# Minibinder variants against a DUF3820 family protein

Target, a DUF3820 family protein from Gammaproteobacteria (possibly a single domain of it): MYTKEHLLQLVQMTMPFGKYQGKRICDIPEEYLLWMQKKGFPQGRLGDLLAMMLEIRIHGVEDVLLPLKKAYPAKLIQPAAKGTH

Starting minibinder, 94 residues: SYEDIEETLEAMKRLRRRIRRQARREGGEIARELREAYRDLGEQIEEVERLIREWKERGETDVATLLTIVVFKHLMFLARFQRLLRRARRLRAQ

Here is the predicted structure of the unmutated complex.
Amino acid sequence: MYTKEHLLQLVQMTMPFGKYQGKRICDIPEEYLLWMQKKGFPQGRLGDLLAMMLEIRIHGVEDVLLPLKKAYPAKLIQPAAKGTH
Amino acid sequence: SYEDIEETLEAMKRLRRRIRRQARREGGEIARELREAYRDLGEQIEEVERLIREWKERGETDVATLLTIVVFKHLMFLARFQRLLRRARRLRAQ
Repeated sequence: MYTKEHLLQLVQMTMPFGKYQGKRICDIPEEYLLWMQKKGFPQGRLGDLLAMMLEIRIHGVEDVLLPLKKAYPAKLIQPAAKGTH
Repeated sequence: SYEDIEETLEAMKRLRRRIRRQARREGGEIARELREAYRDLGEQIEEVERLIREWKERGETDVATLLTIVVFKHLMFLARFQRLLRRARRLRAQ
């Protein structure tokens, strides 16, 4: 189901809206991901990544991402206009 | 860096030893699937070792792509192992 490209997007793609807008998908806490699952994940790639990240957190294997998070740090990468894509 | 890649490779080797230990403790279909995962992970470890050698020989310094590959392999086997452990626990709980 999930691919290498999905994995890379977990550390690179940022949330486009909501409480964690601008945060990397991999940095969104489990409680918020559970809440989003209850409401229904968005359609498309974003929803797939949120579901993948929740599975990683539920399985307790999020530390496997640490080397990748170091290689792609949470630097200032969002657009200049706060809260937009 | 190659350091992070090699650390992830070492984590894969540690996982492989855990899988072997668990396979000795399980029976039936679970043990067979753990032995299969042990073999498959061994093949991937050898492939990663080969890739590291090849990239170093080419003088590659931007190794983020290789790191992503190795982390992905590690995650896939971690997930496979965890699923088998949960299945074994369910069978024991009846």

The site was a mostly helical surface with a nonpolar middle, formed by target L7, I56, V64, P67 and L68. The starting binder laid its third helix across it, making contact through L67, V71, F72, H74, L75 and L78. Around the edges, binder A64 met target Y72, binder I69 met target K4, and binder R86 hydrogen-bonded to target H59. From helix 1, binder D4 formed a salt bridge with target K70.

All structures and binding effects here were computed rather than measured, so however plausible, they remain predictions. Each step mutated the best design so far, called the reference, and was compared with it.

## 1. L67->K + F72->M

With L67->K + F72->M in place, the binder was predicted to bind far worse. In the reference, binder L67 rested on target P67 and L68, while binder F72 covered target Y2, T3, K4 and L7. The variant could not be placed reliably. Putting a charge on a nonpolar patch or losing a broad ring could each have been costly. The starting design remained the reference.

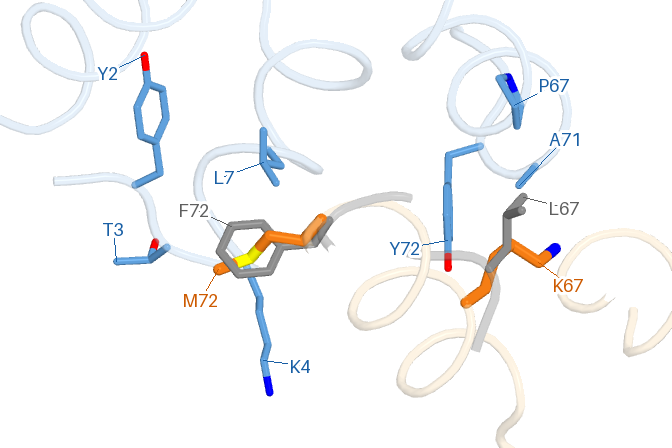
L67->K + F72->M near target Y2, T3, K4, L7 and P67, with old side chains gray, new ones orange and target residues blue. In every panel, a dashed line is a polar contact in that particular model; only those that persist from model to model count as bonds in the text.

## 2. V71->W + F72->L

In the V71->W + F72->L variant, modelled binding was much weaker than in the reference. Binder V71 had sat against target L7 and V64, next to the F72 ring. No dependable pose emerged, and the pair was dropped. Tryptophan may have been too large for the valine's space, and leucine offers less surface than phenylalanine, but the effects were not separated.

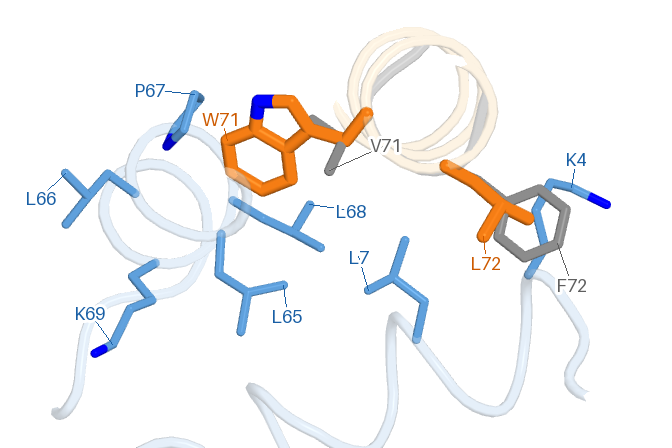
V71->W + F72->L laid onto the reference pose, near target K4, L7, P67 and L68.

## 3. L75->M

The computed verdict on L75->M was strongly destabilizing for binding. Binder L75 had contacted target I56 and V64; methionine kept both and also reached target L7. Elsewhere, binder F72 lost target T3 and binder L78 lost target V64. The longer, unbranched chain may have disturbed the seating of its neighbours. Leucine stayed.

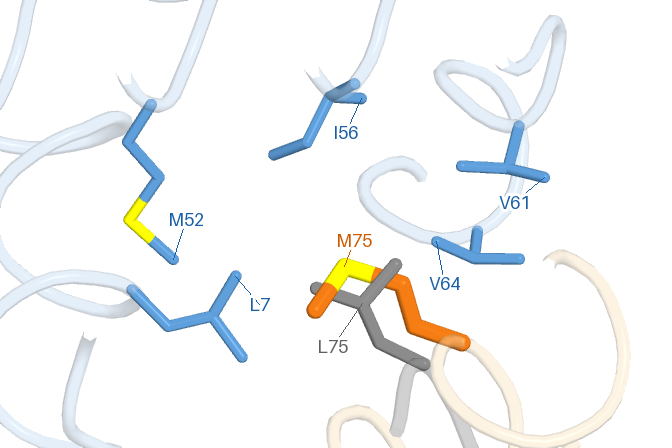
L75->M among target L7, M52, I56, V61 and V64.

## 4. D4->N + L67->F

Binding after D4->N + L67->F was expected to be far weaker. Asparagine removed the charge that had paired with target K70, and phenylalanine put a rigid ring where leucine had met target P67 and L68. Either might have hurt, but the variant's placement was too uncertain to tell. Neither was kept.

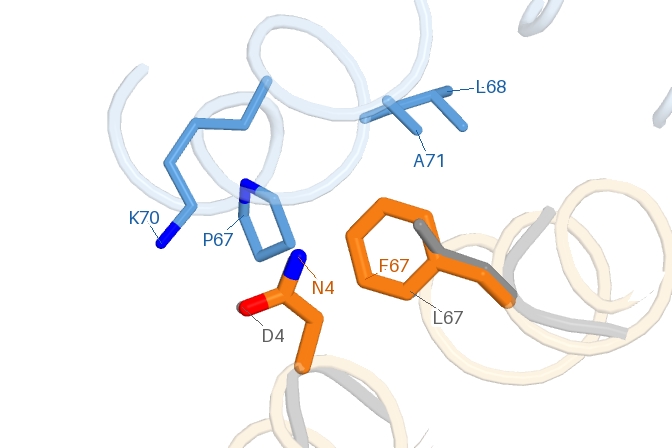
D4->N + L67->F superimposed on the reference pose, beside target P67, L68, K70 and A71.

## 5. V71->S

Carrying V71->S, the binder was predicted to hold the target much less well. Valine had supplied a branched, nonpolar surface to target L7 and V64, and with serine no trustworthy complex was obtained. A small polar group probably filled this hydrophobic space poorly, and burying a hydroxyl without a partner is costly. Valine was retained.

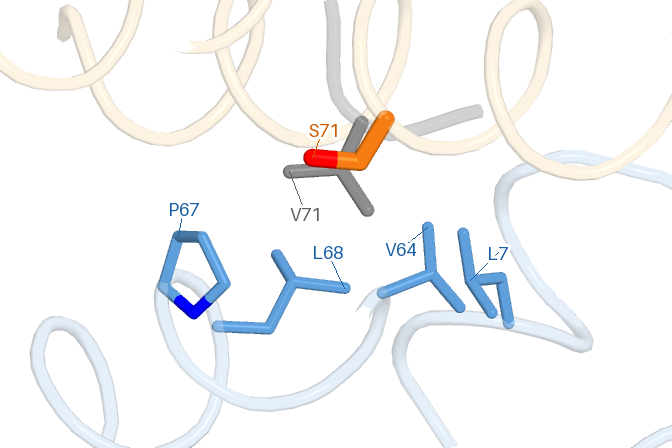
V71->S with target L7, V64, P67 and L68.

## 6. V71->A + L78->M

In the V71->A + L78->M variant, the computed association was far weaker than in the reference. Both original residues had touched target V64, and the variant had no well-defined pose. Alanine may have left a gap beside target L7 and V64, although a contribution from methionine could not be excluded. Both mutations were set aside.

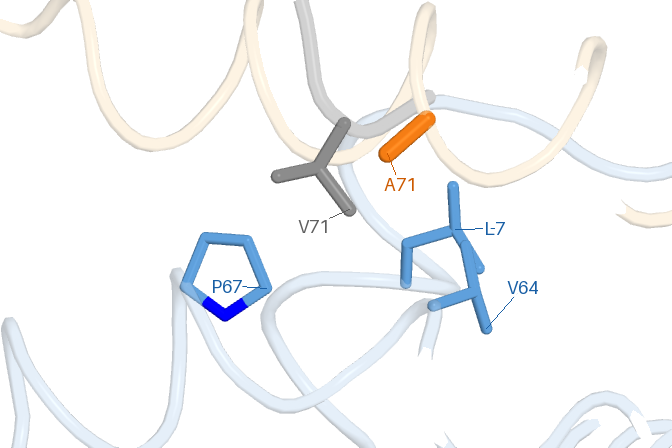
V71->A beside target L7, V64 and P67.

## 7. D4->Q

D4->Q was predicted to be highly destabilizing for binding. The salt bridge to target K70 gave way to contact with target P67, including a hydrogen bond to its backbone, and binder I69 lost its contact with target K4. The neutral amide apparently could not make up for the charge pair, so aspartate stayed.

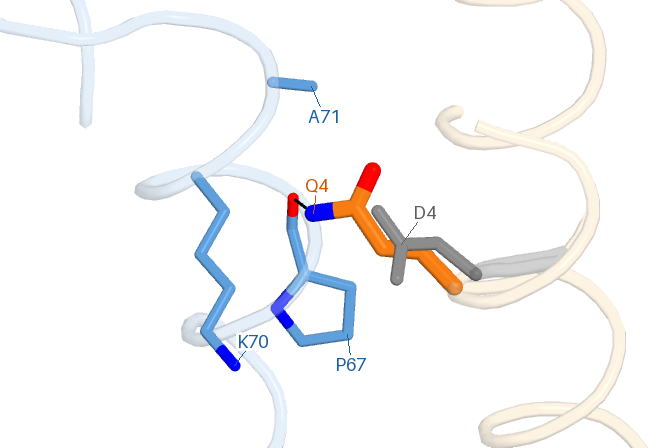
D4->Q near target P67, K70 and A71.

## 8. I69->V + F72->W

Modelled binding after I69->V + F72->W was about the same. Valine still reached target K4, as isoleucine had. Tryptophan kept the ring's contacts with target T3, K4 and L7 but lost Y2, while binder Q82 gained contact with target H59. Both mutations preserved the side chain's general character, which may explain why the pair was tolerated. The reference was unchanged.

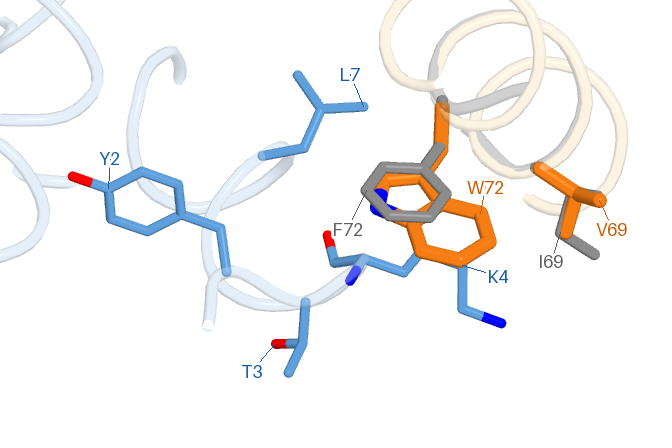
I69->V + F72->W with target Y2, T3, K4 and L7.

## 9. F72->W + L75->I

With F72->W + L75->I in place, the binder was expected to bind far worse. Its position on the target was unresolved, so new contacts could not be read. Because tryptophan had been tolerated in step 8, suspicion fell on isoleucine, whose branch near the backbone may fit poorly against target I56 and V64. That mutation was not tested alone, and the pair was discarded.

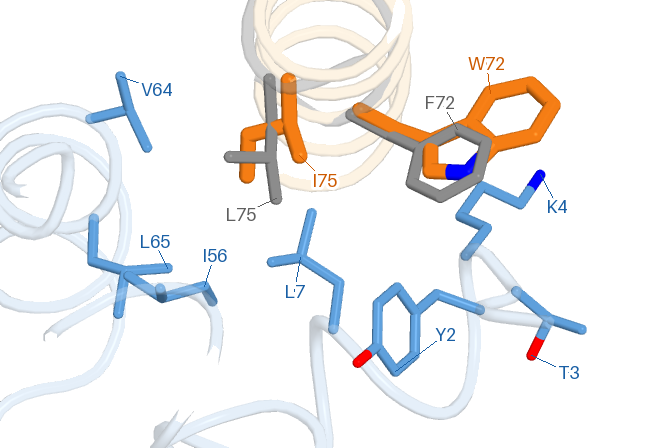
F72->W + L75->I near target Y2, K4, L7, I56 and V64.

## 10. L78->M + Q82->Y

In the L78->M + Q82->Y variant, predicted binding was roughly as strong as in the reference. Binder residue 78 shifted its contact from target V64 to V61. Tyrosine also settled against target V61, which binder Q82 had only grazed. More nonpolar contact with this valine seemed to bring no net benefit, and neither mutation was carried forward.

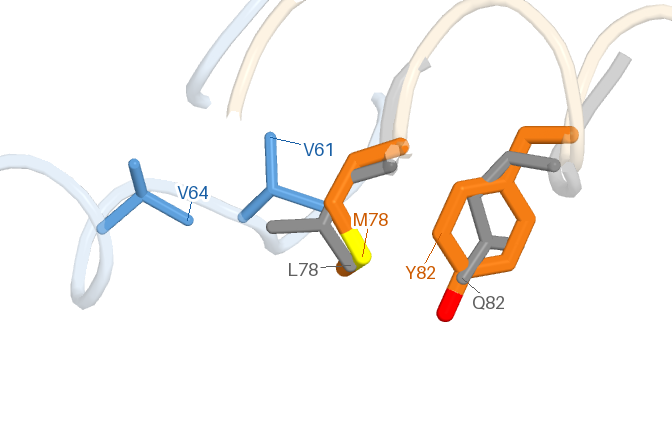
L78->M + Q82->Y beside target V61 and V64.

## 11. T68->I + F72->W

The modelled verdict on T68->I + F72->W was destabilizing for binding. Binder T68 had lightly brushed target K4, L7, L8 and L68, whereas isoleucine made firmer contact with K4 and L8. Tryptophan held target K4 and L7 but lost Y2 and T3, and binder A64 parted from target Y72. Added bulk at binder position 68 may have shifted the helix, alone or together with the larger ring. The reference stood.

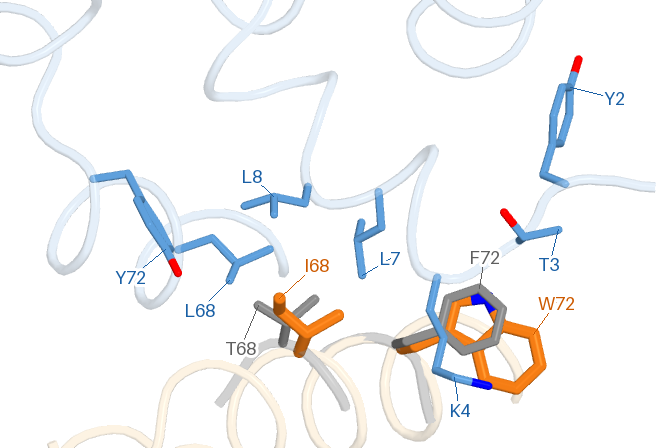
T68->I + F72->W among target Y2, T3, K4, L7, L8, L68 and Y72.

## 12. V71->F

Binding after V71->F was computed to be much weaker. No reliable arrangement replaced the fit of valine against target L7 and V64. Since phenylalanine is also nonpolar, the result suggested that size and shape mattered here as well as hydrophobicity. The mutation was not kept.

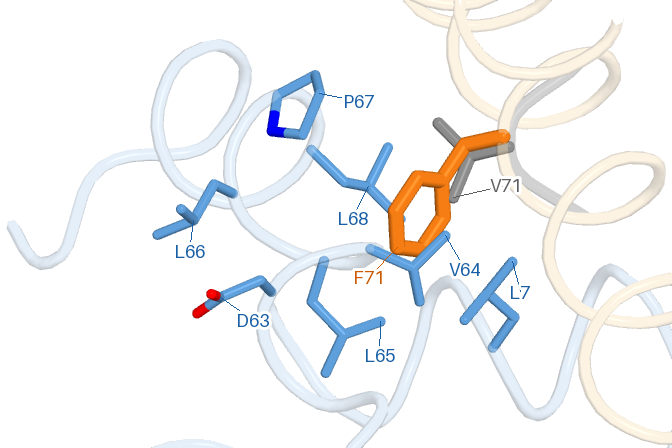
V71->F laid onto the reference pose, near target L7, V64, P67 and L68.

## 13. T8->M + L67->W

With T8->M + L67->W, the binder was predicted to bind much more poorly. Binder T8, in helix 1, had only skimmed target P67, against which binder L67 also lay. Enlarging both side chains may have crowded that proline, though the pose was too doubtful to confirm it. Both were dropped.

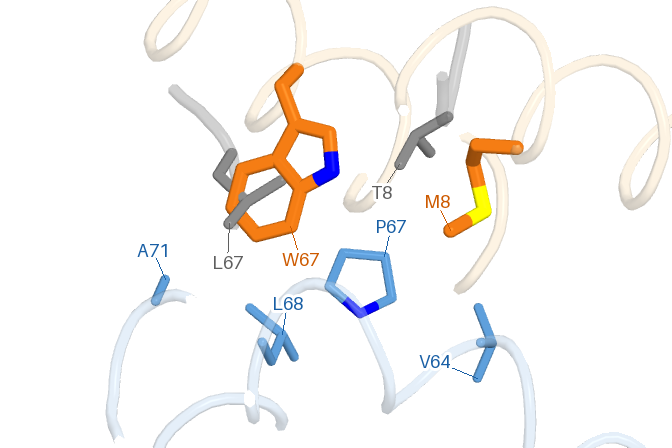
T8->M + L67->W with target V64, P67, L68 and A71.

## 14. A64->Y + V71->Y

In the A64->Y + V71->Y variant, expected affinity fell far below that of the reference. Binder A64 had touched target Y72, and binder V71 had met target L7 and V64; the replacements could not be located with confidence. The outcome resembled those of other rings at binder position 71, but A64->Y may have shared the cost. Neither was adopted.

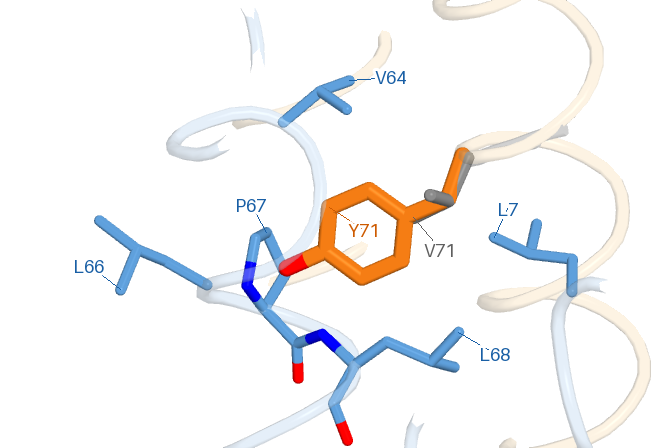
V71->Y superimposed on the reference pose, beside target L7, V64, L66, P67 and L68.

## 15. L78->S

L78->S was computed to be strongly stabilizing for binding. Leucine had leaned on target V64, whereas serine sat against target V61, and binder Q82 came into contact with target H59. Similar contacts had appeared separately in steps 10 and 8 without a gain, so they did not fully explain the result. Possibly the smaller side chain let this end of the helix settle better than leucine or methionine allowed. This variant became the reference.

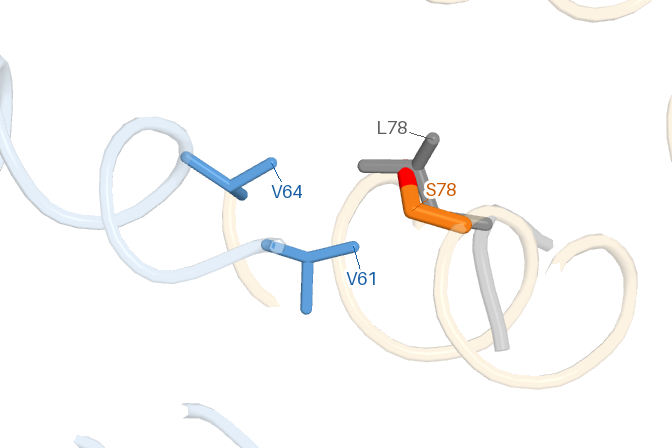
L78->S beside target V61 and V64.

## 16. L67->V

Predicted binding after L67->V was far weaker. Leucine had reached target P67 and L68, but valine made no persistent contact with the target. It was probably too short to span the gap. The reference kept L67, along with S78.

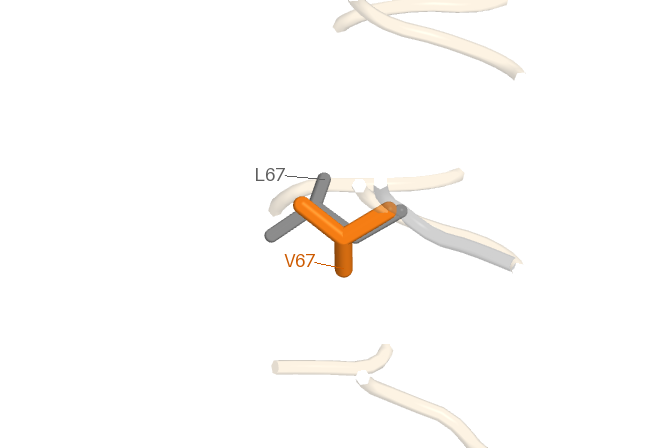
L67->V with the reference binder laid onto the new pose, and no target residue near enough to be drawn.

## 17. F72->Y + A79->L

With F72->Y + A79->L in place, the binder was predicted to bind far better. Tyrosine preserved the ring's contacts with target Y2, T3, K4 and L7 and added a hydrogen bond to the backbone of Y2. Binder A79 had scarcely reached target H59, whereas leucine lay against target Y2, E55 and H59. Binder M76 also gained target Y2, although binder A64 lost target Y72. The hydrogen bond and the fuller packing around target Y2 were both plausible contributors, but neither mutation was isolated. Both were carried forward.

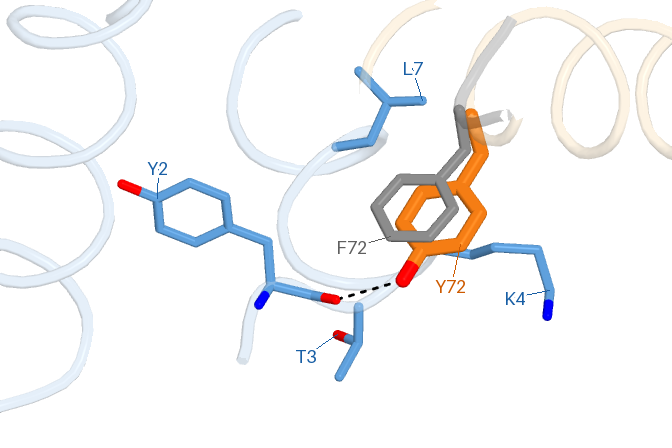
F72->Y with target Y2, T3, K4 and L7.

## Final design

The best-ranked sequence: SYEDIEETLEAMKRLRRRIRRQARREGGEIARELREAYRDLGEQIEEVERLIREWKERGETDVATLLTIVVYKHLMFSLRFQRLLRRARRLRAQ

It carried F72->Y + L78->S + A79->L and was predicted to bind far better than the start, with a confidently modelled interface. In that complex, binder R83 formed a salt bridge with target E55, binder T68 touched target L8, and binder Q82 and R86 rested against target H59.

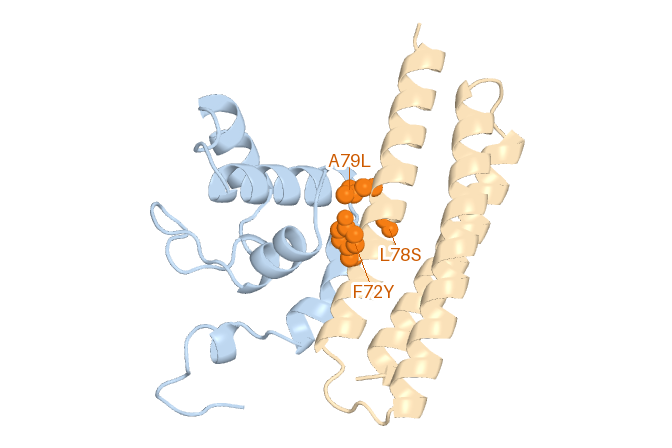
The whole final complex, with the target pale blue, the binder pale orange and the side chains that differ from the start as orange spheres.

## What this target wants from a binder

The predictions favored a helix with a closely fitted aliphatic core: binder L67 reaching target P67 and L68, binder V71 against target L7 and V64, and binder L75 against target I56 and V64. Every variant that altered one of these ranked far lower, even with a conservative replacement.

Around that core, they favored an acidic side chain at binder position 4 to pair with target K70, an aromatic ring at 72 over the target's N-terminal residues, and a small serine at 78 beside target V61. The best combination added tyrosine at 72, hydrogen-bonded to the backbone of target Y2, together with leucine at 79, spanning target Y2, E55 and H59.

The predictions argued against neutralizing binder D4, shortening L67, reshaping L75, or giving position 71 either a ring or a smaller side chain. Extra contact at a mutated position was not enough when, as in steps 3 and 11, contacts elsewhere were lost.